The target was the PTS system glucose/maltose/N-acetylglucosamine-specific transporter subunit IIB from Actinomycetes.

Target sequence: MADDRAEKILAAIGGADNIIEIEPCITRLRCELEDGSQVDEAALKAIGAHGVIRAGNVVQIIVGPEADTIASDIEDLL

Starting nanobody (VHH): EVQLVESGGGLVQPGGSLRLSCAASGFLLGLWYMSWVRQAPGKGLEWIGRIYVNGNTDYNPSLKSLVTISRDNSKNTLYLQMNSLRAEDTATYYCARGIDENFRPRRGKKAYWGQGTTVTVSS

Predicted complex (target, then binder):
Amino acid sequence: MADDRAEKILAAIGGADNIIEIEPCITRLRCELEDGSQVDEAALKAIGAHGVIRAGNVVQIIVGPEADTIASDIEDLL
Amino acid sequence: EVQLVESGGGLVQPGGSLRLSCAASGFLLGLWYMSWVRQAPGKGLEWIGRIYVNGNTDYNPSLKSLVTISRDNSKNTLYLQMNSLRAEDTATYYCARGIDENFRPRRGKKAYWGQGTTVTVSS
Repeated sequence: MADDRAEKILAAIGGADNIIEIEPCITRLRCELEDGSQVDEAALKAIGAHGVIRAGNVVQIIVGPEADTIASDIEDLL
Repeated sequence: EVQLVESGGGLVQPGGSLRLSCAASGFLLGLWYMSWVRQAPGKGLEWIGRIYVNGNTDYNPSLKSLVTISRDNSKNTLYLQMNSLRAEDTATYYCARGIDENFRPRRGKKAYWGQGTTVTVSS
């Protein structure tokens, strides 16, 4: 159905204004954020993330083999 | 194309209440933090507050008891509820995407402003 994983992931990491940089790496999205405290890990796992690793304002989201596509879709929302 | 259109302004008596609307198009309002700003005649800009993507709000301390910011993402619309209005609240009210309390966009982002809606508080 039409739920947009990119929209949901973006909302779960604080929205478009919170993104300094987002970059895919194999199966991960590496997100540098203005405010890492806005990451909602439970929401990310509900969307289907296999793992979430946050260190301060950097969050890495394990999304699987579509990481490049998801990153591109998020960039289109910025 | 990003557009913001404010509405709901008009004449209101002191002590009254008013709800302003900001209709957004060209973007998903719920994915961006949004601010309300006002400018009294002959004065500079005054930041009122903002709503974050998660729904939390942050207000100018001098206005916090008088205003409430909310949104309806299904209508792509931002709201400003104002209560106990005073003559000094007479101003043009703007919604904005992408500006902080110092009227600056976050790094690498553009700021977008509506054209404003005028509120006059007068007997």

All structures here were computed, and every stated effect on binding came from a calculated interface score rather than an experiment.

## Leu31 to Ala

The first design changed the binder's Leu31 to Ala in CDR1 (numbering is sequential along each chain), and it was far inferior to the start by the score. Leu31 had rested against target Leu10, Ala11 and Leu77, with its backbone hydrogen-bonded to that of target Ala16. The alanine variant could not be placed reliably, perhaps because a methyl group was too small to cover this hydrophobic patch.

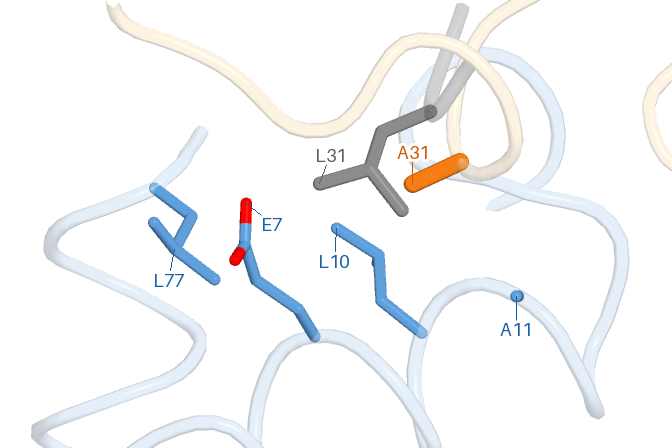
Leu31 to Ala is shown with the old side chain in gray, the new one in orange, and target Glu7, Leu10, Ala11 and Leu77 in blue. Only one of the repeated predictions is pictured each time, with dashes for its possible hydrogen bonds; the text goes by what most predictions agree on, which may be fewer bonds.

## Leu31 to His, Trp32 to Met

Pairing Leu31 to His with Trp32 to Met was expected to reduce affinity greatly. Trp32 had lain against target Ala16, Asp17 and Leu78, extending the surface covered by Leu31. No convincing binding mode emerged. A polar imidazole and a flexible thioether were probably poor substitutes for leucine and an indole, though their effects could not be separated.

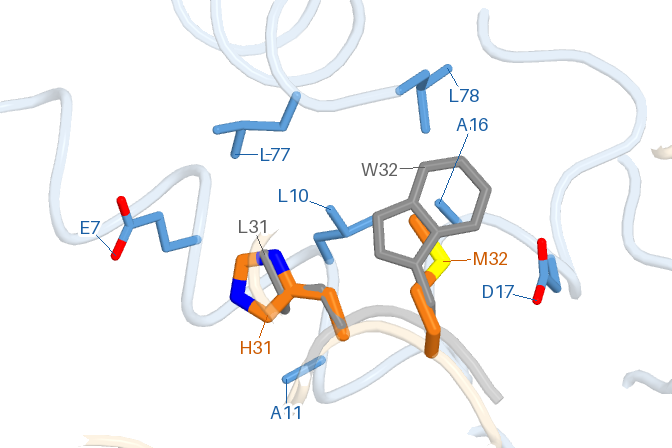
Leu31 to His and Trp32 to Met appear near target Leu10, Ala11, Ala16, Asp17 and Leu78.

## Leu29 to Ile

Changing Leu29 to Ile in CDR1 gave a design far superior by the score, and it became the current lead. Neither side chain touched the target consistently, and the contact changes lay elsewhere. Binder Tyr33 gained a hydrogen bond to target Gln38, and binder Arg106 formed salt bridges with target Asp17 and Glu34, while binder Lys109 lost its hydrogen bond to the backbone of target Ile19. The β-branched isoleucine may have acted indirectly by altering how the loop sat.

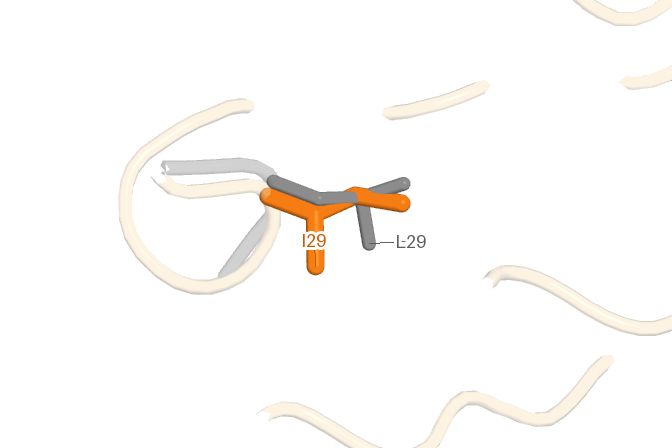
Leu29 to Ile is shown with no target residue close enough to draw.

## Leu31 to Glu

With Ile29 carried forward, Leu31 to Glu was expected to reduce affinity sharply. In the current lead, the leucine contacted target Leu10 and Ala11, whereas the glutamate variant had no dependable pose. Burying a carboxylate on that nonpolar surface, close to target Glu7, would probably have cost both desolvation and charge repulsion.

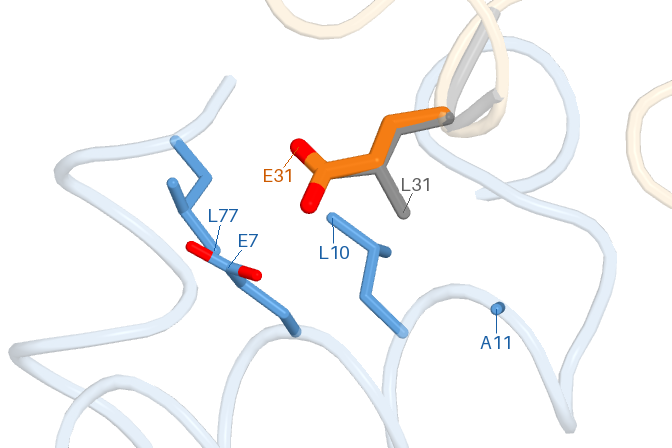
Leu31 to Glu is laid onto the earlier design's pose beside target Glu7, Leu10, Ala11 and Leu77.

## Trp32 to Pro, Tyr33 to Asn

The design carrying Trp32 to Pro and Tyr33 to Asn was much inferior to the current lead by the score. Both rings had leaned on target Asp17, and Tyr33 had also hydrogen-bonded to Asp17 through its backbone and to target Gln38. The variant's placement was uncertain. Lost aromatic packing and a backbone constrained by proline were both plausible causes.

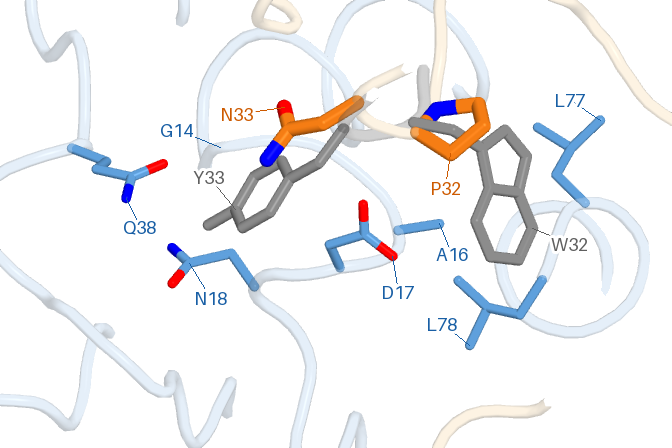
Trp32 to Pro and Tyr33 to Asn are drawn with target Ala16, Asp17, Gln38 and Leu78.

## Gly98 to Ser, Arg106 to Leu

In CDR3, Gly98 to Ser together with Arg106 to Leu was expected to enhance affinity, and this design became the current lead. Gly98 had made no lasting contact, but Ser98 hydrogen-bonded to target Asp17. Leu106 still packed against Asp17, giving up the arginine's hydrogen bond to its backbone and the salt bridges to target Asp17 and Glu34. Binder Lys109 settled against Asp17 and moved its hydrogen bond from the backbone of target Ala16 to that of Ile19. A well-placed hydroxyl may have been worth more than the salt bridges, but neither mutation was tested alone.

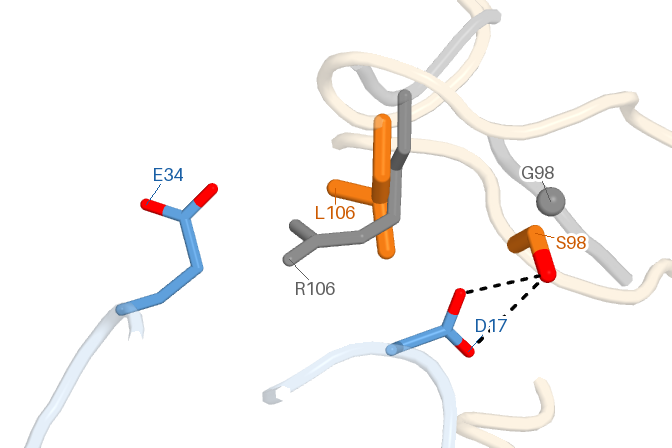
Gly98 to Ser and Arg106 to Leu are shown with target Asp17 and Glu34.

## Leu31 to Met

On this new background, Leu31 to Met was far inferior by the score. Like leucine, methionine contacted target Glu7, Leu10 and Ala11 and kept the backbone hydrogen bond with target Ala16. The contacts therefore did not explain the drop, although a flexible, unbranched chain may have fitted less snugly.

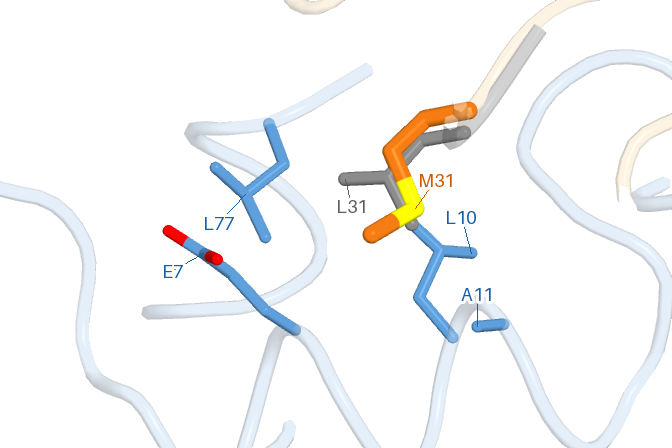
Leu31 to Met appears beside target Glu7, Leu10, Ala11 and Leu77.

## Val53 to Gly

A large reduction in affinity was expected from Val53 to Gly in CDR2. The valine had covered target Ala11, Gly14 and Gly15. Glycine replaced that packing with a backbone hydrogen bond to Gly14, while binder Tyr33 picked up packing and a hydrogen bond with target Asn18. These gains apparently did not compensate. With so little side-chain bulk on this stretch of the target, the binder probably had to supply it.

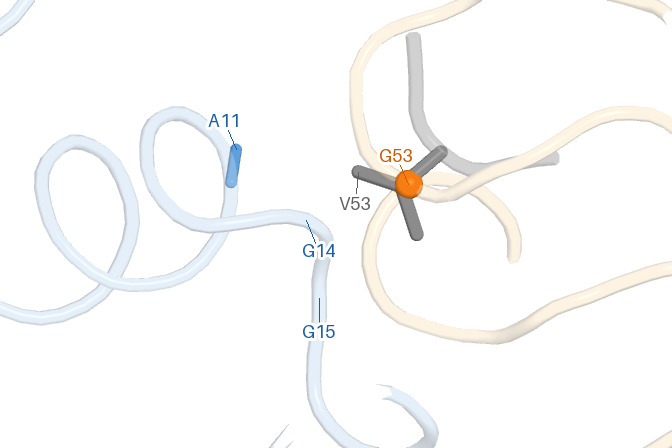
Val53 to Gly is drawn with target Ala11, Gly14 and Gly15.

## Leu31 to Trp

Mutating Leu31 to Trp left the design far inferior to the current lead by the score. Tryptophan retained contact with target Glu7 and Leu10 and the backbone bond to Ala16, but lost Ala11. Binder Leu28, Tyr33 and Val53 also parted from target Glu7, Gln38 and Ala11, respectively. Binder Tyr33 instead bonded to target Asn18, and binder Arg107 reached target Ile20. Such scattered changes suggested that the bulky indole had shifted the whole interface.

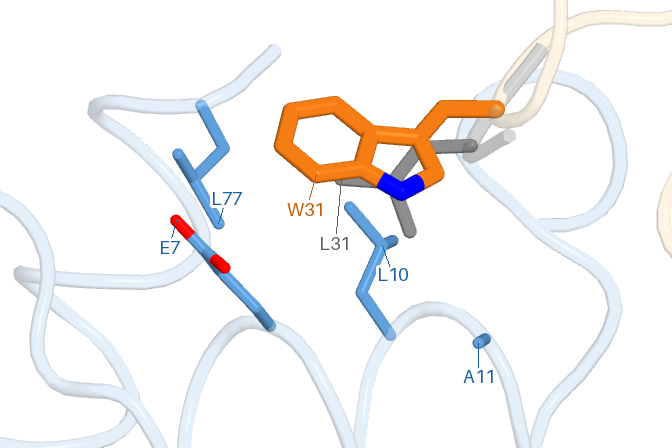
Leu31 to Trp is shown near target Glu7, Leu10, Ala11 and Leu77.

## Leu31 to Ile, Tyr33 to Arg

Leu31 to Ile combined with Tyr33 to Arg was expected to reduce affinity. The backbone hydrogen bonds survived at both positions, but the side chains did less. Ile31 touched target Leu10 without reaching Glu7 or Ala11, and Arg33 lacked the tyrosine's packing on target Asp17 and its bond to Gln38. Either loss could have mattered, and the positive charge found no salt bridge despite the nearby aspartate.

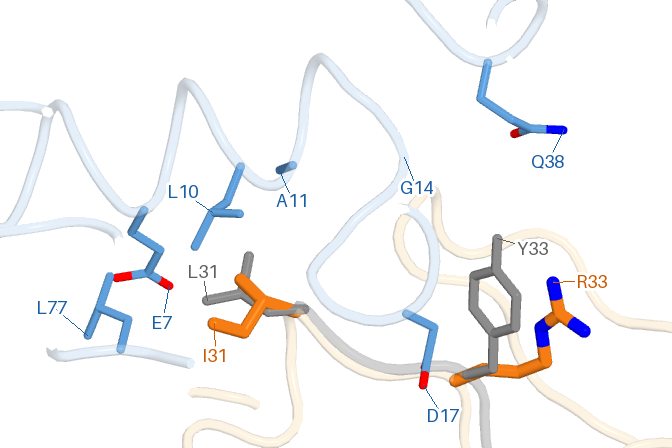
Leu31 to Ile and Tyr33 to Arg appear with target Glu7, Leu10, Ala11, Asp17 and Gln38.

## Leu31 to Ile, Tyr33 to Lys

When Leu31 to Ile was paired with Tyr33 to Lys, the design was far inferior to the current lead by the score. Again the backbone bonds and packing on target Leu10 remained, while the other side-chain contacts of these positions disappeared. With Ile31 common to both designs, lysine appeared less suitable than arginine at position 33, for reasons the contacts did not reveal.

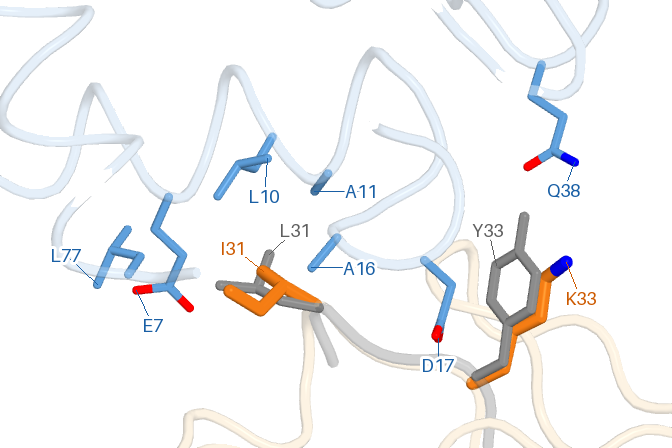
Leu31 to Ile and Tyr33 to Lys are drawn with target Leu10, Ala11, Ala16, Asp17 and Gln38.

## Trp32 to Tyr, Val53 to Thr

Together, Trp32 to Tyr and Val53 to Thr were expected to reduce affinity substantially. Tyr32 stayed on target Ala16 and Asp17 but exchanged packing on Leu78 for a hydrogen bond to the Leu77 backbone. Thr53 kept the valine's contacts and bonded to the backbone of target Gly14, and binder Lys109 added a bond to that of target Ala16. The new hydroxyls may have cost more to desolvate than their bonds repaid, though neither could be singled out.

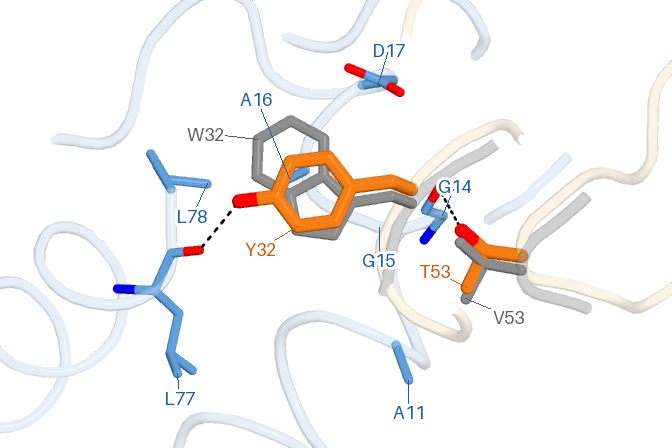
Trp32 to Tyr and Val53 to Thr are shown with target Gly14, Ala16, Asp17, Leu77 and Leu78.

## Tyr33 to Lys, Ser98 to Thr

By the score, Tyr33 to Lys with Ser98 to Thr was greatly inferior. Lys33 kept its backbone bond and packing with target Asp17 but lost Gln38, while Thr98 only grazed Asp17, where serine had made a hydrogen bond. Binder Leu31 also traded target Glu7 for Leu77. The lost hydrogen bonds offered a likely explanation, with each mutation's share unknown.

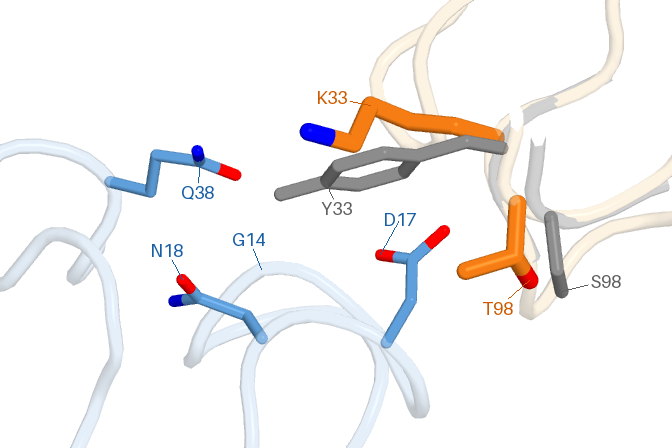
Tyr33 to Lys and Ser98 to Thr appear near target Gly14, Asp17, Asn18 and Gln38.

## Tyr33 to Trp

Tyr33 to Trp was expected to leave affinity about unchanged, and the current lead kept its tyrosine. Tryptophan preserved the backbone bond to target Asp17 and spread across Asp17, Asn18, Glu34 and Gln38. It hydrogen-bonded to the backbone of target Gly14 instead of to Gln38, and binder Arg107 gained contact with target Ile20. There was evidently room for a larger ring, but the wider footprint brought no predicted benefit.

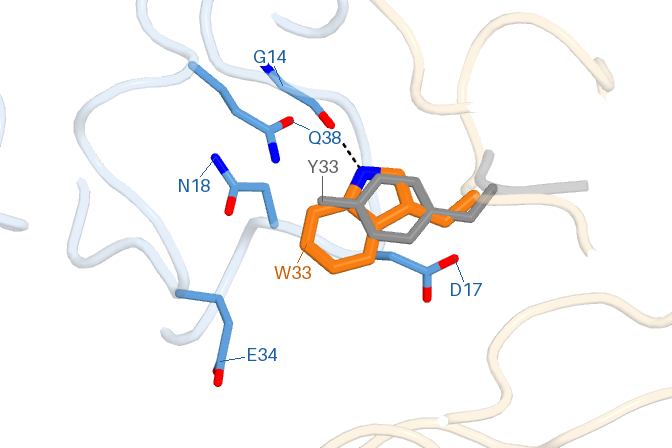
Tyr33 to Trp is drawn among target Gly14, Asp17, Asn18, Glu34 and Gln38.

## Tyr33 to Phe, Ser98 to Tyr

Combining Tyr33 to Phe with Ser98 to Tyr produced a design far inferior by the score. No trustworthy complex was predicted. Phenylalanine lacked the hydroxyl for bonding to target Gln38, and tyrosine may have been too large for the space where Ser98 met target Asp17, but both explanations remained conjecture.

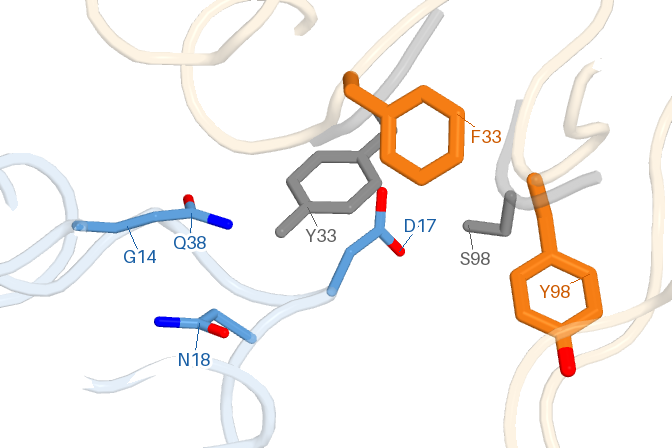
Tyr33 to Phe and Ser98 to Tyr are shown beside target Gly14, Asp17, Asn18 and Gln38.

## Tyr33 to Asn, Ser98 to Gly

Reduced affinity was expected for Tyr33 to Asn with Ser98 to Gly. Asn33 retained only the backbone bond to target Asp17, and glycine lost the serine's bond to the same residue. Binder Leu31 gained contact with target Leu77, and binder Lys109 bonded to the backbone of target Ala16. The result fitted a role for both the ring and the serine hydroxyl without isolating either.

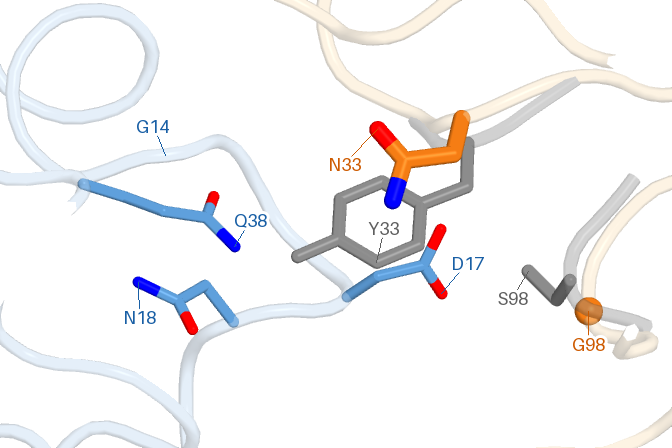
Tyr33 to Asn and Ser98 to Gly appear with target Gly14, Asp17, Asn18 and Gln38.

## Asn56 to Asp, Asn102 to Asp

A design with Asn56 to Asp in CDR2 and Asn102 to Asp in CDR3 was comparable to the current lead by the score and was not carried forward. Neither position engaged the target persistently before or after, which probably explained why the added negative charge was tolerated.

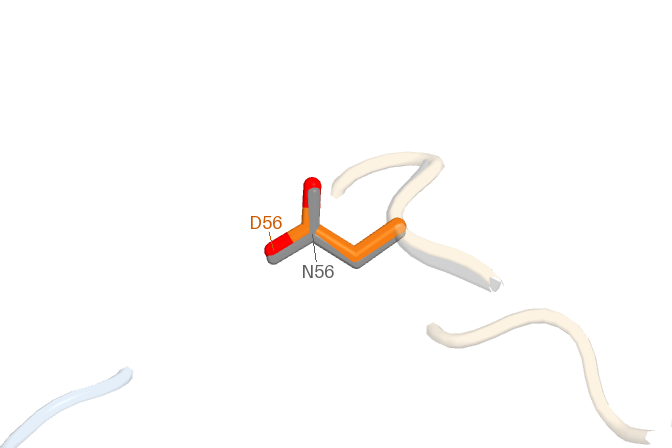
Asn56 to Asp is shown without target residues, as none lay near enough to draw.

## Leu31 to Val, Leu106 to Pro

Leu31 to Val plus Leu106 to Pro was inferior by the score. The shorter valine kept target Leu10 and the backbone bond with Ala16 but no longer reached Glu7 or Ala11. Pro106 still rested on target Asp17, while neighbouring binder Arg107 lost its salt bridge to target Glu34. Thinner packing in CDR1, a reshaped CDR3, or both could have been responsible.

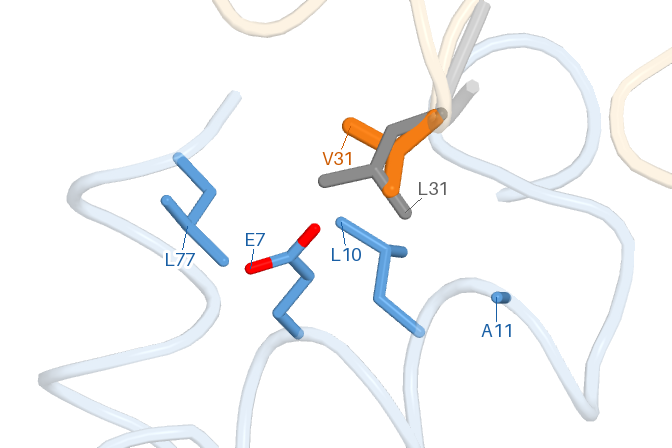
Leu31 to Val is drawn beside target Glu7, Leu10, Ala11 and Leu77.

## Trp32 to Phe

Essentially no change in affinity was expected from Trp32 to Phe, so tryptophan stayed. Phenylalanine held on to target Ala16 and Leu78 but lost Asp17. Binder Leu31 gained target Leu77, and binder Lys109 bonded to the backbone of target Ala16. A nonpolar ring spanning Ala16 and Leu78 thus seemed sufficient here.

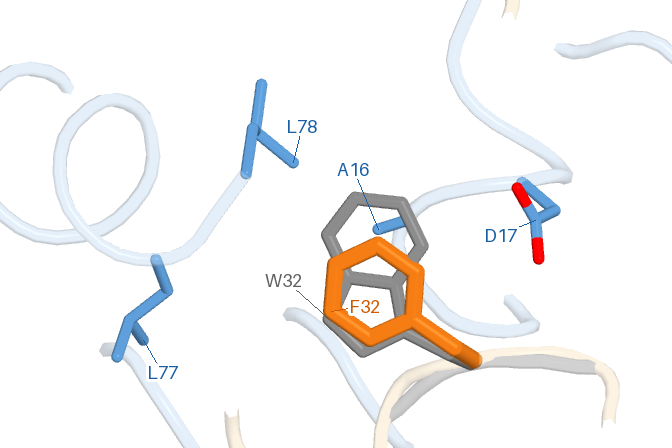
Trp32 to Phe appears with target Ala16, Asp17, Leu77 and Leu78.

## The resulting design

The best design overall carried Leu29 to Ile, Gly98 to Ser and Arg106 to Leu. It was far superior to the start by the score, and its interface was predicted with confidence.

Final sequence: EVQLVESGGGLVQPGGSLRLSCAASGFLIGLWYMSWVRQAPGKGLEWIGRIYVNGNTDYNPSLKSLVTISRDNSKNTLYLQMNSLRAEDTATYYCARSIDENFRPLRGKKAYWGQGTTVTVSS

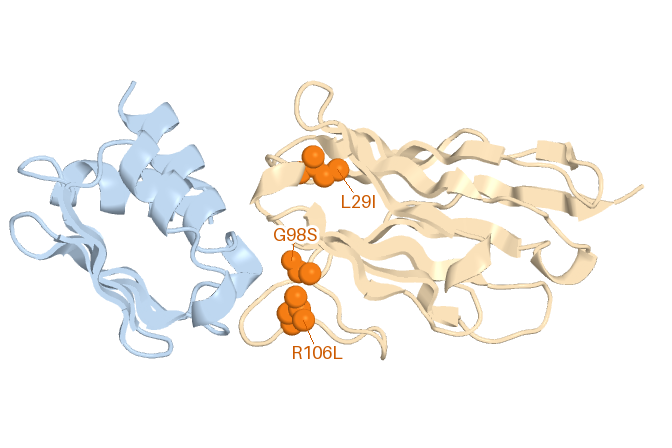
The whole final complex is shown with the target in pale blue, the binder in pale orange, and side chains that differ from the start as orange spheres.

Against this target, the predictions favored closely fitted nonpolar packing beside a set of hydrogen bonds to target Asp17. Binder position 31 called for leucine on target Leu10 and Ala11, since every design that replaced it was inferior. Position 32 accepted tryptophan or phenylalanine against target Ala16 and Leu78, and position 33 accepted tyrosine or tryptophan, rings able both to cover target Asp17 and to form hydrogen bonds. Valine suited position 53, over target Ala11, Gly14 and Gly15, and isoleucine was preferred at position 29 despite making no steady contact.

In CDR3, the predictions favored Ser98 and Leu106 together at target Asp17, with binder Arg107 paired to target Glu34 and binder Lys109 bonded to the backbone of target Ile19. They argued against changing the size, shape or charge of Leu31 and against stripping the side chain from Val53. Less directly, because the mutations came in pairs, they also disfavored nonaromatic residues at 32 or 33, added hydroxyls at 32 and 53, and anything bulkier than serine at 98.